# A minibinder against GlpE, step by step

Let's begin with a helical minibinder of 85 residues, sitting against its target, the thiosulfate sulfurtransferase GlpE from a gammaproteobacterium. Every structure and binding outcome here is a computer prediction, and none comes from an experiment.

Here is the target: MNFTRISVEEAAELIRENPGTVQIADIRDDESFETRHIDSAVHLHNSNLPEFLEQGNLEEPLLVYCYHGNMSQSAAAFFAEQGFKQAFSIDGGFEAWELLKQQA

And here is the starting binder: PVRNEEAIRRLRELLEKFKEAQRRDEPPDEEDMREARRLLEEILDEEDLRELARRYGSPRNVDKTISFLFAMMPGSIEEFLEELE

Computed backbone of the complex, before any changes:
């Protein structure tokens, strides 16, 4: 299985169109997540990946993001291999997300 | 199985490099990844590698899970090594 790259605008639209069902994974470090993150994002870290995989809904969209969109592509590919049918990597990562929200 | 303190120490050094690469949003160096994998295999047998993958990821594809952990969650590997003590 493979993943899909998605822009921050497309990601925001997906979230708006699917309230409560879109799964969002933040793979940045603890401090970055604690400081600011996308609303409703789950922080994936050393201890909770198996739990996330077990509790995740493989049929619903999963958005994965990092700082700038590089490492999240590898993560999204991994989640697609685990059975997530709609695994997305957010181009530009959290940096682009913040720029988008500042324009709103 | 006999512990290799030098292999464990070297592997921990590489894990710290992977954590720093992650902060820079950069993939780990390929030679470092190969060395880390070789060192992990010196420390762990196949059953341990499967258990590491099961506990911190997915046992369905051990190789990809371990590569993911090195790149994205190197602390998981550190935790596993500490529990073997």
């Amino acid at each position: 299985m493979n993943f899909t790259r998605i822009s921050v605008e497309e990601a925001a639209e997906l979230i708006r169109e699917n309230p409560g069902t879109v799964q969002i994974a933040d793979i940045r470090d603890d401090e970055s997540f604690e400081t600011r993150h996308i609303d409703s994002a789950v922080h994936l870290h050393n201890s909770n990946l198996p739990e996330f995989l077990e509790q995740g809904n493989l049929e619903e969209p999963l958005l994965v993001y990092c700082y700038h969109g590089n490492m999240s592509q590898s993560a999204a590919a991994f989640f697609a291999e685990q059975g997530f049918k709609q695994a997305f990597s957010i181009d530009g990562g959290f940096e682009a997300w913040e720029l988008l929200k500042q324009q709103a | 199985p006999v512990r290799n303190e030098e292999a464990i120490r070297r592997l921990r050094e590489l894990l710290e490099k992977f954590k720093e690469a992650q902060r820079r949003d950069e993939p780990p160096d390929e030679e470092d990844m190969r060395e880390a994998r070789r060192l992990l295999e010196e420390i762990l047998d196949e059953e341990d590698l499967r258990e590491l993958a099961r506990r911190y990821g997915s046992p369905r594809n051990v190789d990809k899970t371990i590569s993911f952990l090195f790149a994205m969650m190197p602390g998981s590997i550190e935790e596993f090594l500490e529990e073997l003590e």

The binder's fourth helix lies against a helical face of GlpE, presenting K64, F68 and M72, with M73 just beyond it. Elsewhere, a binder loop brings D25 and P27 up to the target's stretch from Y67 to M71. At each step we mutate the best design so far, the incumbent, and compare the two.

## Step 1: D25N

Binder D25 rests against target Y67, H68 and N70 and hydrogen-bonds to the backbone from H68 through M71. Checked in silico, D25N looks like a downgrade, so the incumbent stays. The variant cannot be placed reliably. Asparagine is similar in size but neutral, so perhaps those backbone NH groups prefer a carboxylate.

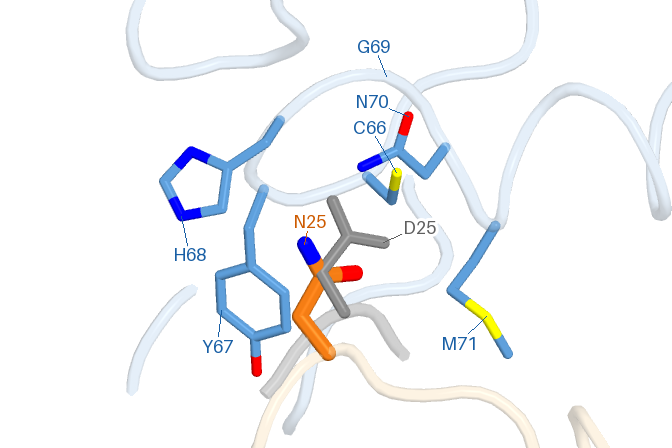
D25N beside target residues C66 to M71, with the old side chain gray, the new one orange and the target's residues blue. Dashes in these pictures mark polar contacts in a single prediction; the text goes by what most predictions agree on, which may be fewer bonds.

## Step 2: M72R

On the binder's fourth helix, M72 leans on target M71. It would seem that M72R leaves predicted affinity far lower, and we drop it. No dependable arrangement emerges, but a charged group is plausibly a poor fit for this nonpolar neighborhood.

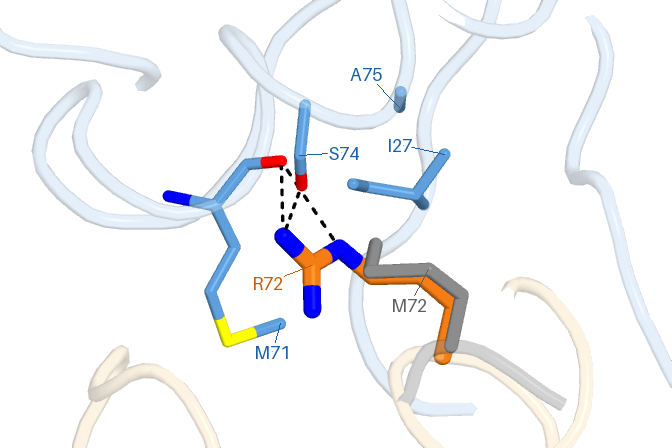
M72R with target I27, M71, S74 and A75.

## Step 3: K64N

On the same helix, K64 forms a salt bridge with target E81. Against GlpE, the K64N variant is predicted to perform on par with the incumbent, which we keep. Asparagine touches target F78 and E81 and hydrogen-bonds to Q82. That may offset losing the salt bridge and two of binder D25's hydrogen bonds.

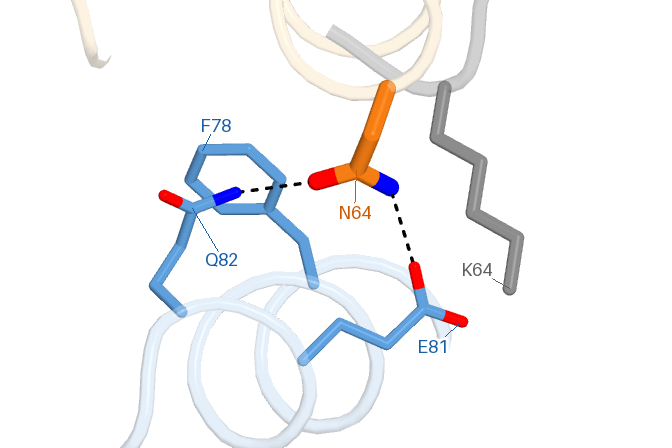
K64N with target F78, E81 and Q82.

## Step 4: D25W

Now put tryptophan where binder D25 bonds to the target's backbone. As far as modelled binding goes, D25W is severely detrimental, and aspartate stays. We get no trustworthy placement. Presumably the large ring crowds the target loop, and it cannot accept hydrogen bonds as a carboxylate does.

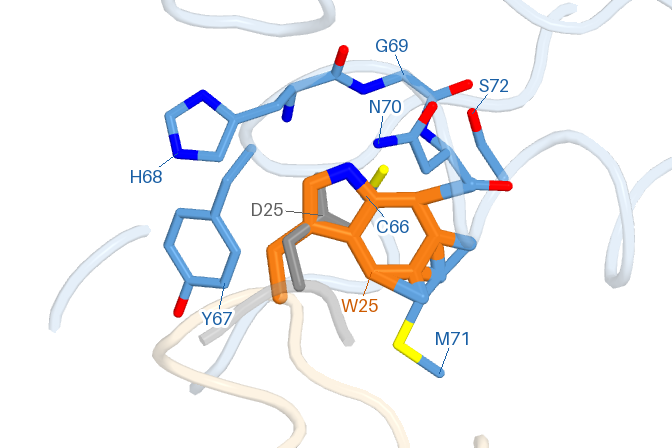
D25W with target residues C66 to S72.

## Step 5: A71K and M72I

Take two neighbors on the binder's fourth helix: A71 grazes target M71, while M72 rests against it. The sequence containing A71K and M72I is predicted to bind far more tightly, and becomes the incumbent.

Binder K71 now lies against target M71, binder I72 reaches target I27, M71 and A75, and binder Y56 picks up target P50. Branched isoleucine may fill the nonpolar patch better while lysine's carbon chain covers its edge, but this step cannot apportion the credit.

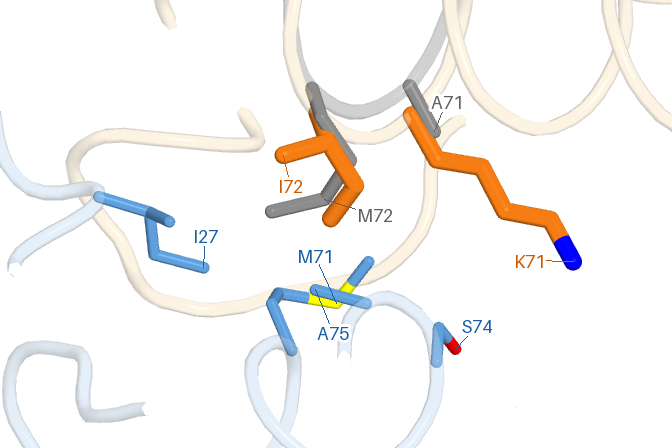
A71K and M72I with target I27, M71, S74 and A75.

## Step 6: G57I and F68Q

Binder G57, in a loop, skims target L53, F78 and Q82, while binder F68 sits against target L49, A75 and F78. Together, G57I and F68Q seem to diminish computed affinity sharply, and neither carries forward. The binder's position becomes uncertain. Glutamine may give up hydrophobic packing, or isoleucine may strain the loop; we cannot separate the two.

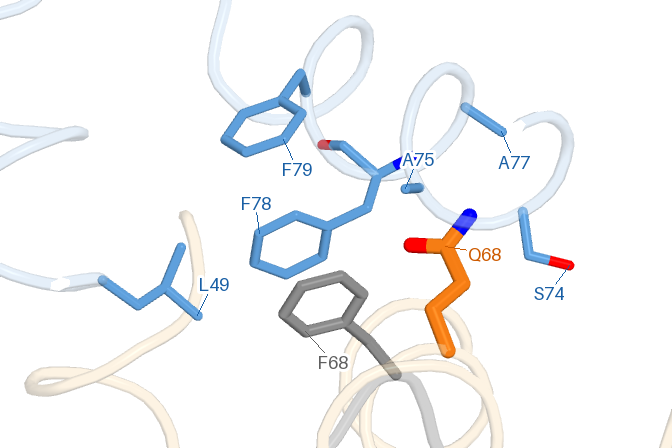
F68Q with target L49, S74, A75, A77, F78 and F79.

## Step 7: Q22N

In the binder's first helix, Q22 hydrogen-bonds to the backbone of target I27. We check Q22N in silico, and it looks like an upgrade, so we adopt it. The shorter amide only brushes target I27, Y67 and M71, but binder R23 gains a salt bridge with target D29. Possibly shortening one side chain lets its neighbor settle into place.

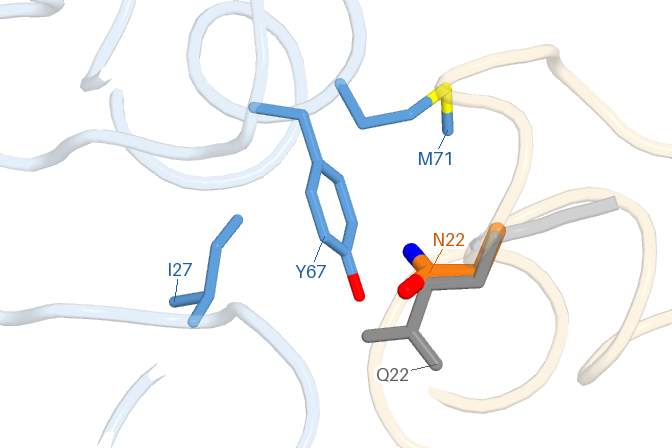
Q22N with target I27, Y67 and M71.

## Step 8: M73Y

From a binder loop, M73 nestles against target L44, H45 and L49. M73Y would seem to leave expected affinity much lower, so methionine stays. Tyrosine hydrogen-bonds to the backbone of target L44 and H45, but trades L49 for N46. Binder R23, P27 and R55 also lose contacts, suggesting that the rigid ring shifts the binder at a cost those bonds cannot repay.

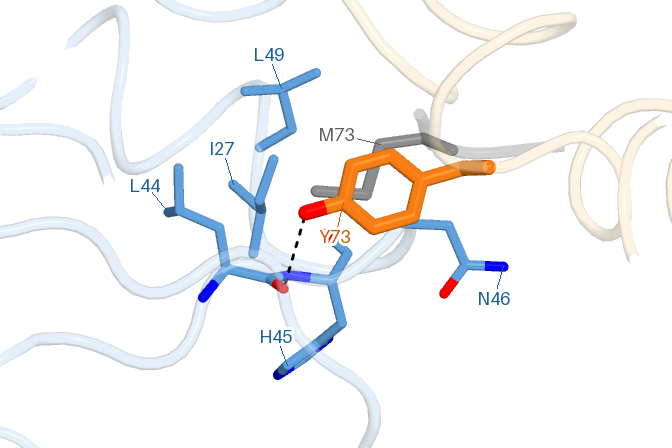
M73Y with target I27, L44, H45, N46 and L49.

## Step 9: D25T and K64E

Recall that binder D25 holds the target's backbone and binder K64 pairs with target E81. The variant with D25T and K64E performs far worse than the incumbent in the prediction, and we set it aside.

Threonine keeps only target Y67, and glutamate puts a negative charge beside target E81. Binder R23, P27 and K71 lose contacts, although the backbone of binder S58 gains a bond to target Q82. Lost hydrogen bonds and repulsion could both contribute.

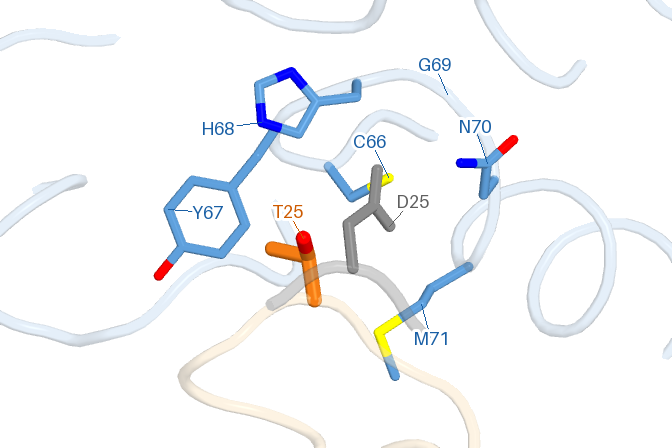
D25T with target residues C66 to M71.

## Step 10: S76G

In the incumbent, S76 on the fifth helix makes only glancing contact with target N46. For predicted binding, S76G is beneficial, and we carry it forward. Glycine hardly touches N46 either, but binder Y56 and M73 now both pack against it. Removing the side chain may let these neighbors close in.

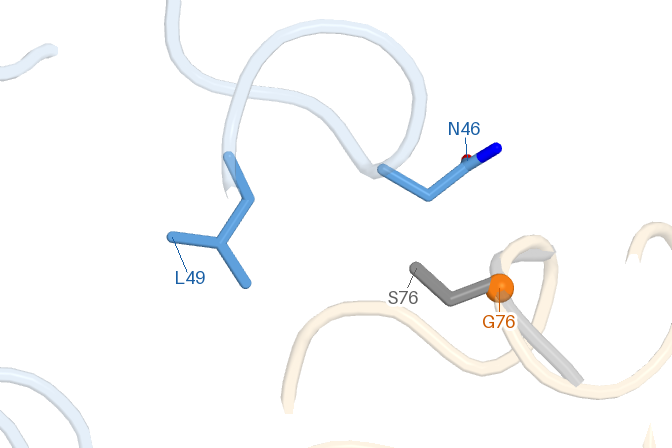
S76G with target N46 and L49.

## Step 11: T65S

Binder T65, on the fourth helix, just reaches target F78. The sequence containing T65S is expected to bind far more loosely, so we keep threonine. Serine makes the same light contact, while binder Y56 loses target L49. The missing methyl group might support the binder's own packing, but the contacts don't explain so large a drop.

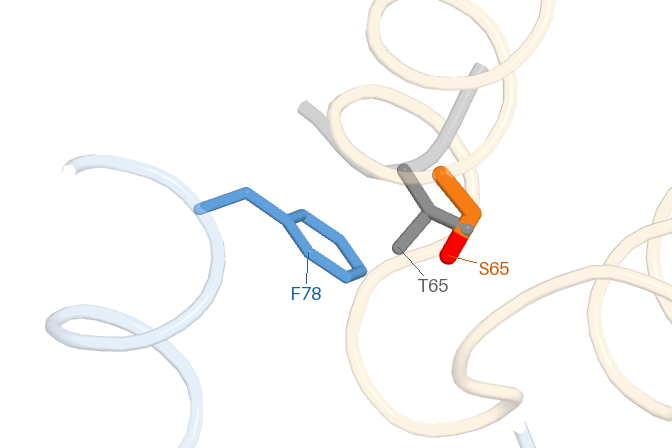
T65S with target F78.

## Step 12: S58D

The binder's loop residue S58 now only grazes target Q82. S58D seems to leave modelled affinity intact, and the incumbent stands. Aspartate makes equally slight contact, so its charge probably has little to interact with.

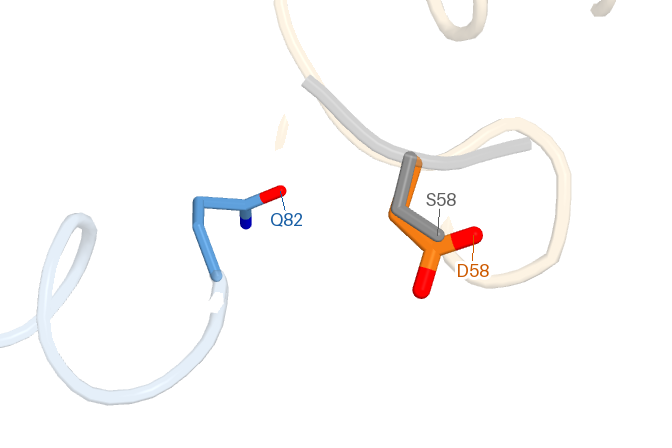
S58D with target Q82.

## Step 13: D25V

We return to binder D25, still bonded to the backbone of target H68 through M71. Checked in silico, D25V looks like a major downgrade, and we discard it. Valine touches only target Y67, and binder P27, Y56 and K71 each lose a contact. A side chain without hydrogen-bond acceptors apparently cannot anchor this loop.

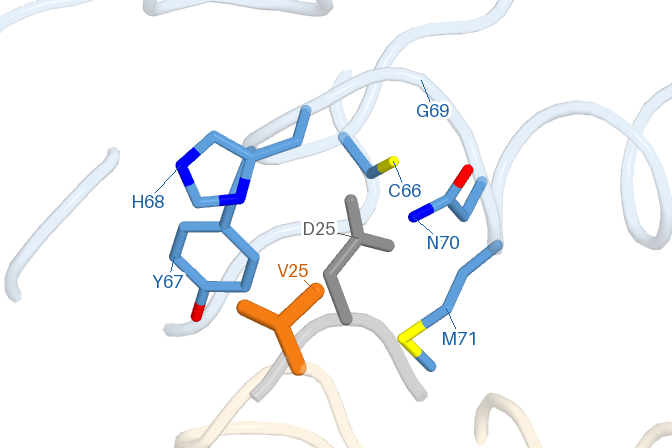
D25V with target residues C66 to M71.

## Step 14: F68I

Here we change binder F68 alone, where it meets target L49, A75 and F78. It would seem that F68I leaves computed affinity far lower, so the ring stays. Isoleucine touches target S74 and F78 instead; binder Y56 loses target L49, and binder I72 loses target I27. The site likely needs phenylalanine's reach and flat shape as well as its hydrophobicity.

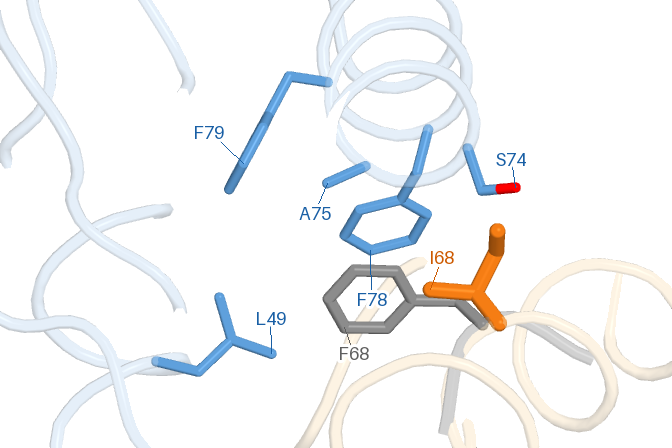
F68I with target L49, S74, A75, F78 and F79.

## Step 15: I72M

Binder I72 contacts target I27, M71 and A75, and I72M restores the starting residue. Against the target, this variant is predicted to perform worse than the incumbent, so we retain isoleucine. Methionine keeps target I27 and M71 but misses A75, which may explain the difference. This isolates a contribution from binder I72, while that of K71 remains unknown.

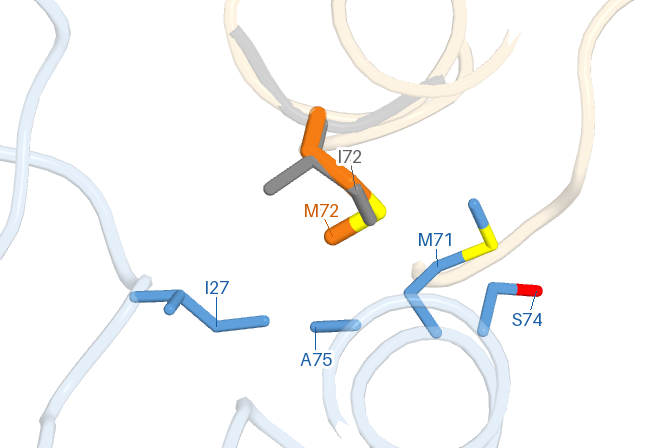
I72M with target I27, M71, S74 and A75.

## Step 16: K64L

Consider leucine in place of binder K64, the salt-bridge partner of target E81. As far as predicted binding goes, K64L is neutral, and lysine stays. Leucine lies against target F78 and E81. As with asparagine, new contact may make up for the lost charge pair.

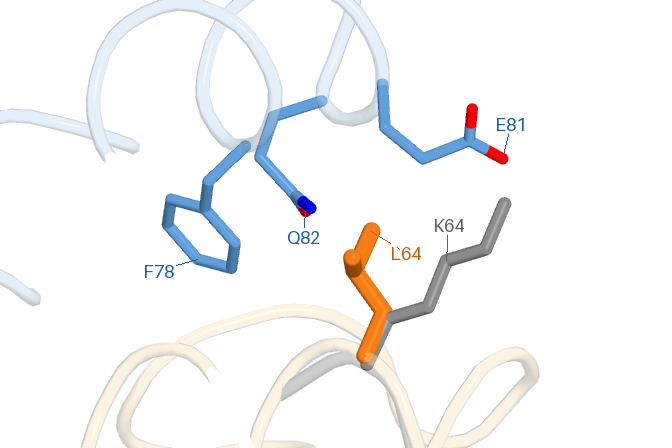
K64L with target F78, E81 and Q82.

## Q22N, A71K, M72I and S76G together

These four mutations give the best design of the series, predicted to bind far better than the start.

Here is its sequence: PVRNEEAIRRLRELLEKFKEANRRDEPPDEEDMREARRLLEEILDEEDLRELARRYGSPRNVDKTISFLFKIMPGGIEEFLEELE

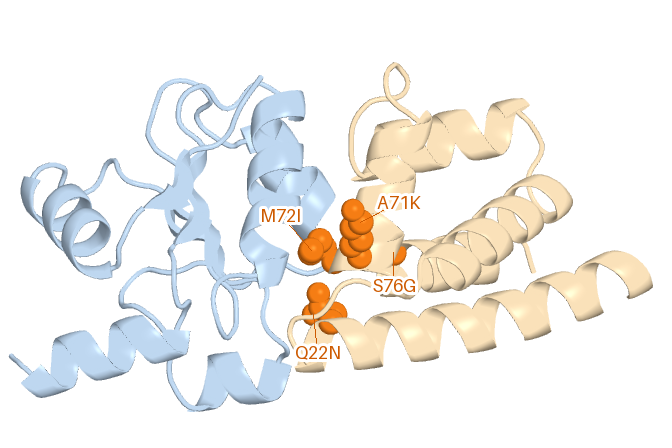
The whole final complex, with the target pale blue, the binder pale orange and side chains that differ from the start as orange spheres.

So what does GlpE want from a binder? The predictions favor aspartate at binder position 25, facing the backbone of target H68 through M71. They also favor a well-fitted hydrophobic center: phenylalanine at 68 against target L49, A75 and F78, isoleucine at 72 against target I27, M71 and A75, and flexible methionine at 73 against target L44 and L49.

Around that center, they prefer the smaller asparagine at binder position 22 and glycine at 76, apparently giving neighbors room, but threonine over serine at 65. Position 64 accepts lysine, asparagine or leucine, and 58 accepts serine or aspartate.

They argue against replacing binder D25, even with asparagine, and against arginine at 72, isoleucine at 68 or tyrosine at 73. Glutamine at 68 and an acid facing target E81 are suspect too, though each appears only alongside another mutation.